# Nanobody edits against an Aurantimonas manganoxydans HPt domain-containing protein

Target, the HPt domain-containing protein: MVSLAHSLPDDAFPPAGEGALRSPSGQRPIDLVHLARQTAGDRSLEREVLGLFVRHLQLVGVRLETAGGLELRQIAHTLKGACRNVGAFPLADAAEASERSGFDAASLAALRAEVDETLGFVTRLAR

Starting nanobody (numbered sequentially, like the target): DVQLQASGGGSVQAGGSLRLSCVASQNISSFSFMGWYRQVPGSQRERVALIMGGLTSYAGSVEGRFTISRDNAKNSIYLQMNNLKPEDSAVYYCRAISEDSYWGQGTQVTVSS

A model of the two together, with the target as the first chain:
Amino acid sequence: MVSLAHSLPDDAFPPAGEGALRSPSGQRPIDLVHLARQTAGDRSLEREVLGLFVRHLQLVGVRLETAGGLELRQIAHTLKGACRNVGAFPLADAAEASERSGFDAASLAALRAEVDETLGFVTRLAR
Amino acid sequence: DVQLQASGGGSVQAGGSLRLSCVASQNISSFSFMGWYRQVPGSQRERVALIMGGLTSYAGSVEGRFTISRDNAKNSIYLQMNNLKPEDSAVYYCRAISEDSYWGQGTQVTVSS
């Protein structure tokens, strides 16, 4: 009497490709929950940390236009650490990808684009 | 629980230098942010310096005179204070922040004219 003809439960299938098509991680430039957790809910500290991060990204944007060799490695290293502290995980990943590729043109272009996107995001938050 | 011990305060004449130390009971690499604060009686605690990885930030009144640094091998942060002024006199506190905030006991800095 048991029927096996009924369809599988609707919840047996994951949602189709939403995050994988346009944003593989689905992350915004900064994970604001992470930032709030890392600053222990101190809003004054959050503002200062983001301000410090914005100033750093502006410098990186300028230096990436002309940097090579050791300076690129130093930029990527420092950027990864700062990004992981504030929750800028897509940018941290782009910096790491550039290191792994030996700073090839494609990875540097992607890194510059992610710097700009992250800076734009934080600037819109600060308005 | 995390314990922070600040030291290195003392009395110095204006123009002098002091170096504050803050030693943590656990590996400081586990803290996203560390900093130095100061307080005079009757005032709120003021942030003096912040360190986040390789990045540093300072209160405007101390920029160019004070330097925060970090030594993971010694589980310590430092505040090098140069060209001290009487208005720098305060109790100085270190702070370590991750998901919780921890404070050291204060160390008194007194700068005489």

All structures and outcomes here came from computation, and none was measured in an experiment.

## CDR2 and CDR1 against the target's helices

With S57T, the binder's predicted affinity stayed about where it was, so the starting design remained the template, the best design so far. In CDR2, serine had hydrogen-bonded to target E48 and touched target L52. Threonine kept only the L52 contact, which suggested that the bond was dispensable.

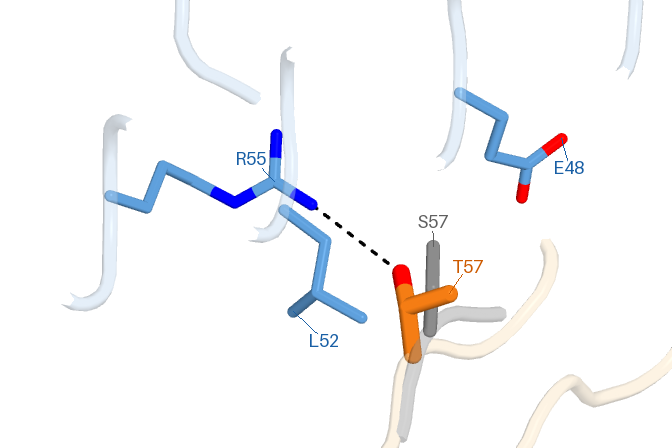
S57T near target E48 and L52, with the old side chain gray, the new one orange and target residues blue. Here and below, any dashes link polar atoms that lie close in one sampled model; the description keeps to bonds found in a majority of the models.

L55R, placed in the template, appeared very unfavorable to predicted binding. The CDR2 leucine had rested against target L52, H56 and A82, and the candidate could not be placed reliably. A long, charged side chain probably suited this largely nonpolar patch poorly.

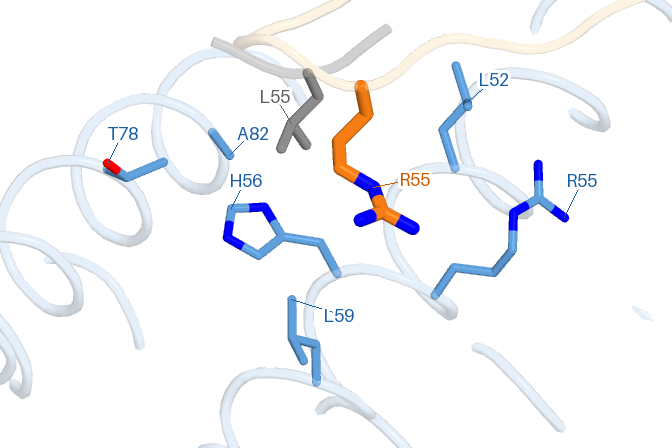
Binder edit L55R with target L52, R55, H56 and A82.

Given S32L in CDR1, the candidate was expected to fall short of the template. Leucine still touched target Q38 and N85 but lost serine's hydrogen bond to Q38. These amides seemed to prefer a small polar neighbor.

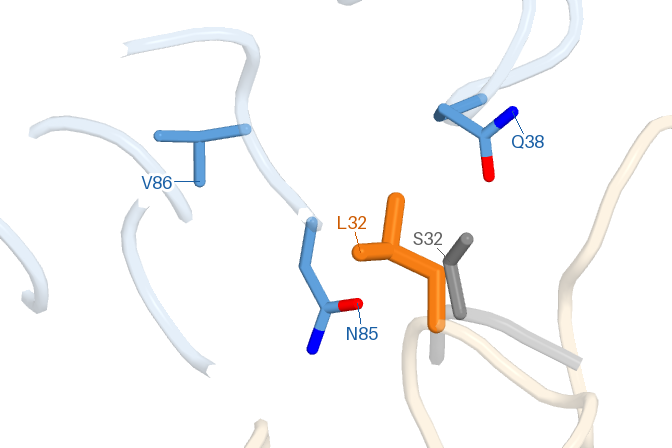
S32L beside target Q38, N85 and V86.

Versus the template, the candidate with M52G, G53E and E99G was predicted to bind better, and it became the new template. In CDR2, methionine had lain against target V49, L52, N85 and V86, whereas glycine only grazed N85. The new glutamate reached target G81. In CDR3, G99 gave up most of the contact with target R37, while binder S32 switched its hydrogen bond to the backbone of target Q38. Less bulk may have let the loops settle closer, though no edit could be credited alone.

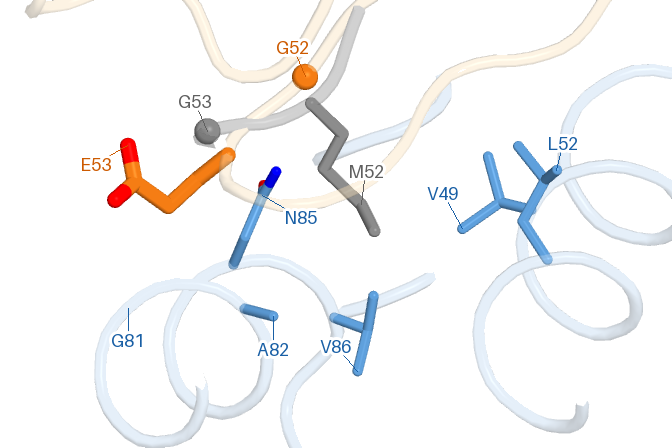
M52G and G53E with target V49, L52, G81, N85 and V86.

## CDR3 and the residues around target Q38

S32K, T56I and D100Y together were expected to weaken binding greatly. No dependable complex emerged. Binder S32 had hydrogen-bonded to target Q38 and N85, while binder T56 and D100 had been peripheral. Lysine was a plausible culprit, since leucine had also fared poorly there, but it was not tested alone.

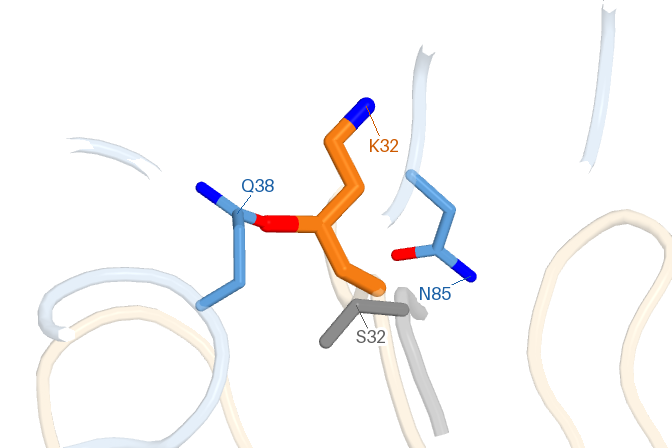
S32K beside target Q38 and N85.

With G99Y, predicted affinity fell sharply. Glycine had only skimmed target R37 and A40, and tyrosine leaned on R37, much as the original glutamate had. The added contact did not explain the loss, though the CDR3 loop may have benefited from glycine's flexibility.

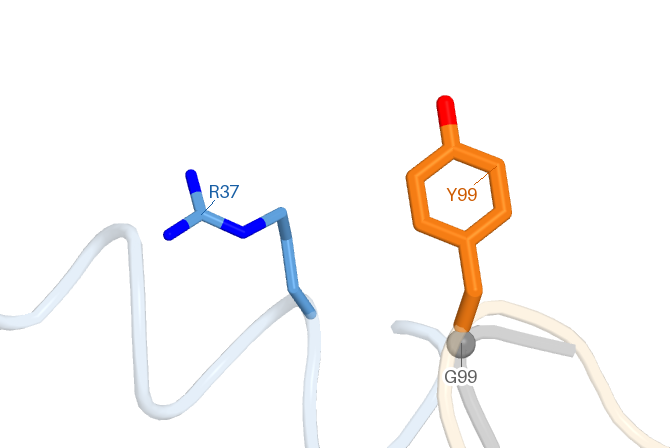
G99Y next to target R37.

R95F seemed highly unfavorable to binding in the model. The CDR3 arginine had formed a salt bridge with target D42, and phenylalanine found no lasting partner. The binder shifted, and its S32 lost hold of target Q38 and N85. The charge pair probably anchored the whole arrangement.

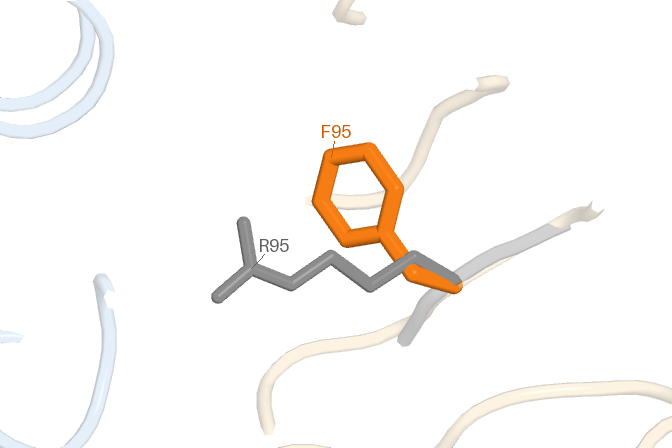
R95F, with the old binder laid onto the new pose and no target residue close enough to draw.

## CDR2 from target E48 to A82

Given S57L, the candidate was expected to surpass the template, and it took over that role. Serine's hydrogen bond to target E48 and contact with target L52 gave way to leucine lying along E48. A glutamate's methylene groups can offer a nonpolar surface, which may have accounted for the gain.

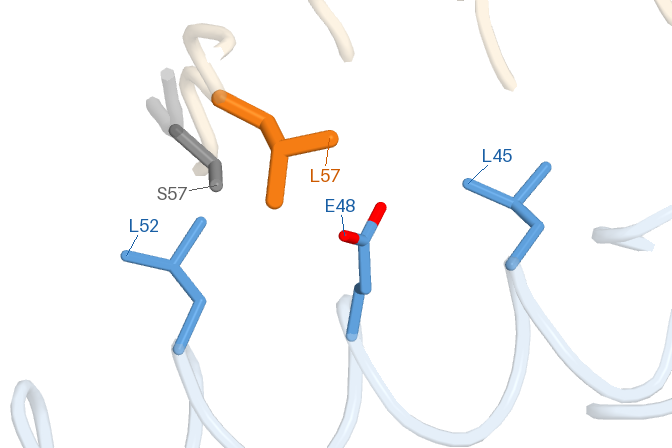
S57L with target L45, E48 and L52.

Versus the template, G54D was predicted to bind far worse. Glycine had sat at the edge of target T78 and A82, and the aspartate candidate had no reliable placement. A charged side chain may have been awkward so near the helix, or the turn may have favored glycine's backbone angles.

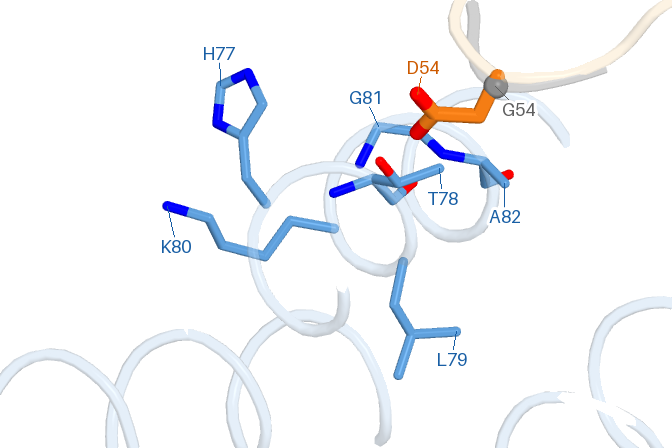
G54D laid onto the earlier design's pose, near target T78, G81 and A82.

G52M was expected to weaken binding severely. Glycine had only brushed target N85, and restoring methionine left the binding geometry uncertain. The starting design had accommodated methionine, so the intervening edits may have left it less room.

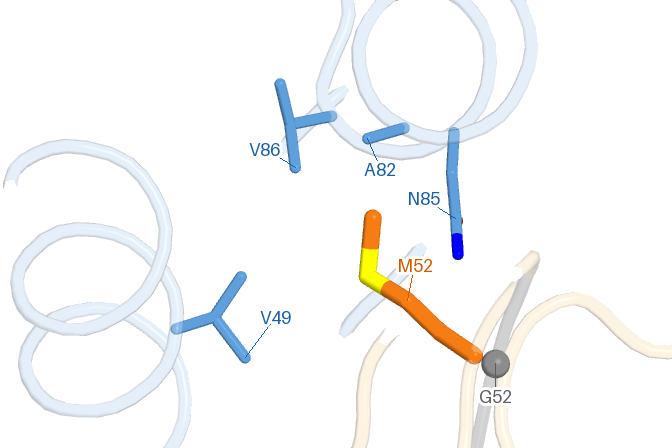
G52M laid onto the earlier design's pose, among target V49, A82, N85 and V86.

## The loops around target N85 and T39

With S32N, predicted affinity dropped steeply. Asparagine kept serine's hydrogen bond to the backbone of target Q38, but the bond from its own backbone to target N85 disappeared. Binder F33 also left N85, which met binder E53 and L55 instead. Polarity alone was apparently insufficient, and serine's small size seemed to matter.

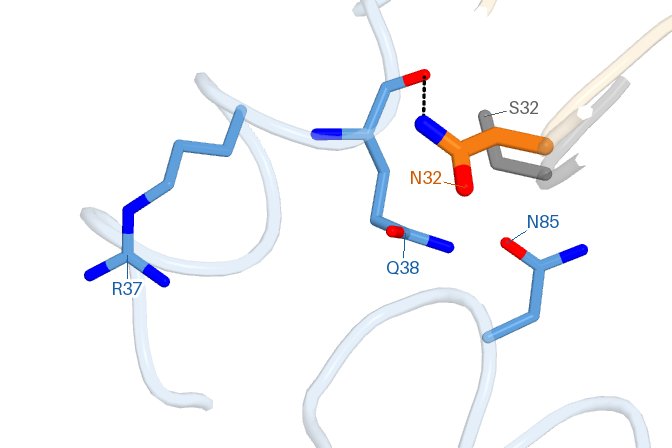
S32N with target R37, Q38 and N85.

Combining S32N, G54Y and S101M appeared very unfavorable to predicted binding. The complex could not be modelled with confidence. Binder G54 and S101 had made only glancing contacts, and S32N had already been costly alone, so the other edits' effects remained unclear.

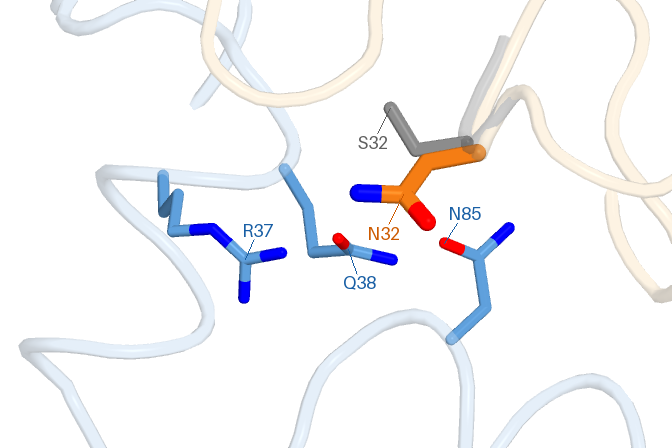
S32N laid onto the earlier design's pose, beside target R37, Q38 and N85.

Given E53G, T56S and L57S, the candidate was expected to fall far short of the template. Position 53 lost its contact with target G81, position 56 stayed marginal, and S57 regained its hydrogen bond to target E48. Undoing the favorable S57L probably contributed, and losing the glutamate may have too.

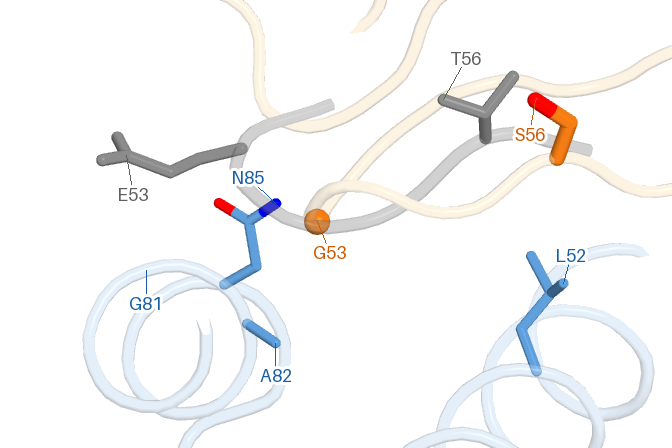
E53G and T56S near target L52, G81, A82 and N85.

Versus the template, the candidate with S30R, L57G and I97V was predicted to bind better, and it was carried forward. Position 30 stayed clear of the target, and valine kept isoleucine's contacts with target T39 and A40. G57 withdrew from target E48, while binder framework residue R47 settled against E48 and hydrogen-bonded to the backbone of target S44. Removing leucine may have made room for R47, but the edits were not separated.

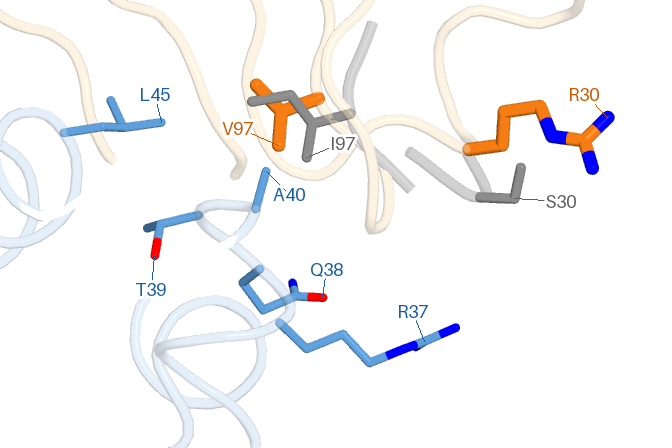
I97V and S30R, with target Q38, T39, A40 and L45.

## The helical face and the loop at target D42

G52D, L55R and S101A together were expected to weaken binding greatly. Aspartate gained a hydrogen bond to target N85. Arginine bonded to target H56 but gave up leucine's contacts with target L52 and F53, while position 101 stayed peripheral. The new polar bonds probably could not repay the lost nonpolar contact and the cost of partly burying charges.

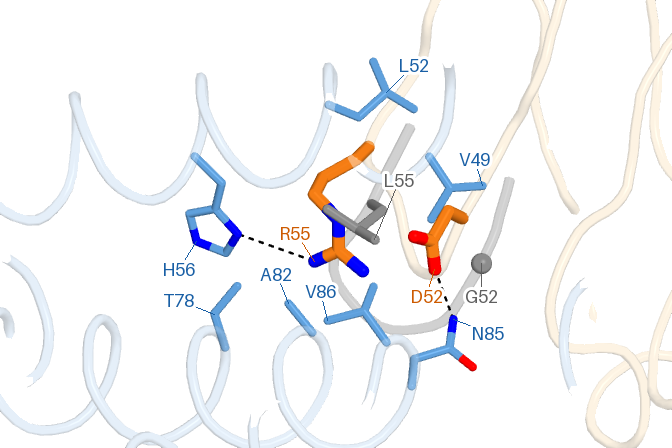
L55R and G52D with target L52, H56, A82 and N85.

With G52Y, predicted affinity fell substantially. Where glycine had hardly reached the target, tyrosine touched target V49, A82, N85 and V86 and hydrogen-bonded to the A82 backbone. However, binder S32 and R47 lost their bonds to the backbones of target Q38 and S44. Filling this space seemed to disturb contacts elsewhere.

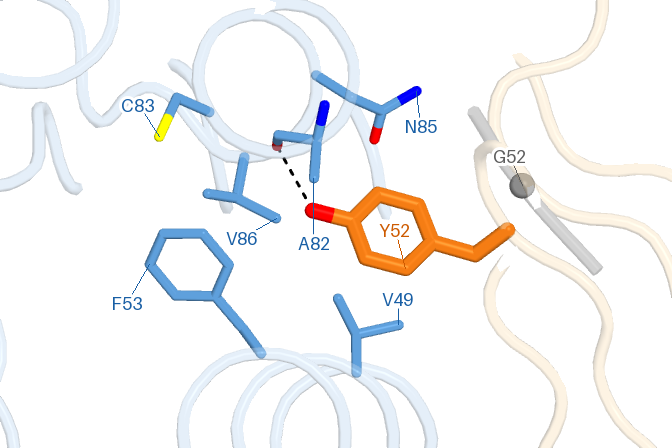
G52Y among target V49, A82, N85 and V86.

The combination of F33Q, T56W and R95W appeared strongly unfavorable to predicted binding. No trustworthy arrangement was found. Binder F33 had rested on target Q38, V49 and N85, whereas T56 had been marginal. Tryptophan could not replace the salt bridge to target D42, which may have been enough to explain the result.

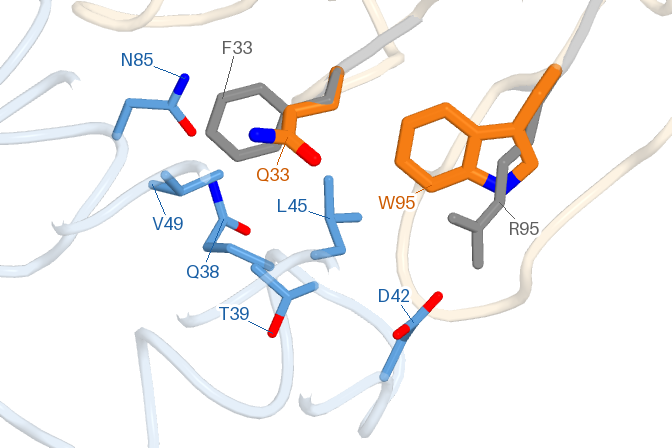
F33Q and R95W laid onto the earlier design's pose, near target Q38, D42, V49 and N85.

Given R30L, G54D and D100E, the candidate was expected to fall short of the template. Position 30 remained out of contact and position 100 still skimmed target A40. Aspartate touched target T78 but lacked glycine's backbone hydrogen bond to target H56. G54D was the likeliest cause, although the loss was milder than when it was tried alone in an earlier template.

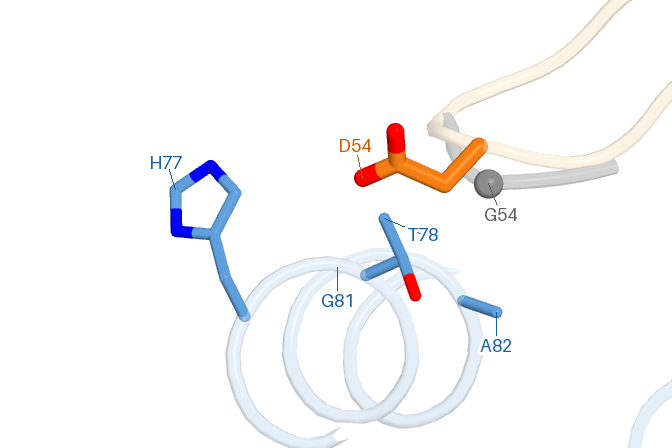
G54D beside target H77, T78, G81 and A82.

Versus the template, R95P was predicted to bind far worse. The salt bridge to target D42 vanished, proline made no lasting contact, and binder S32 lost its bond to the target Q38 backbone. As with phenylalanine, the missing charge was the simplest explanation, though proline may also have strained the backbone.

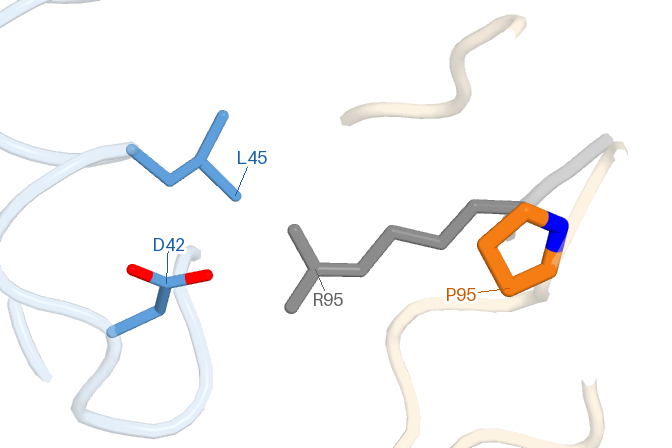
R95P near target D42 and L45.

## The interface as a whole

The best design overall carried S30R, M52G, G53E, S57G, I97V and E99G. It was predicted to bind far better than the start, with a confidently modelled interface.

Final sequence: DVQLQASGGGSVQAGGSLRLSCVASQNISRFSFMGWYRQVPGSQRERVALIGEGLTGYAGSVEGRFTISRDNAKNSIYLQMNNLKPEDSAVYYCRAVSGDSYWGQGTQVTVSS

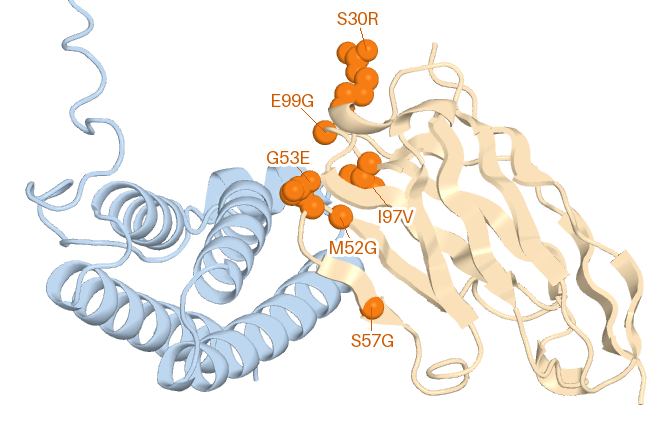
The final complex, with the target pale blue, the binder pale orange and side chains that differ from the start as orange spheres.

The predictions favored arginine at binder position 95 to pair with target D42, serine at 32 between target Q38 and N85, and leucine at 55 against target L52, F53 and A82. Binder R47 formed a salt bridge with target E48, and binder F33 and L50 covered target V49 and L45, but none of these was changed in isolation. Binder E53 and V97, which met target G81 and T39, both arrived with other edits.

The predictions also favored glycine at binder positions 52, 54 and 99. Position 57 was more permissive and did not need a hydrogen bond to target E48. The changes to avoid were removing the charge at 95, enlarging 32, putting arginine at 55 and adding side chains at those three glycines, even where they made new contacts.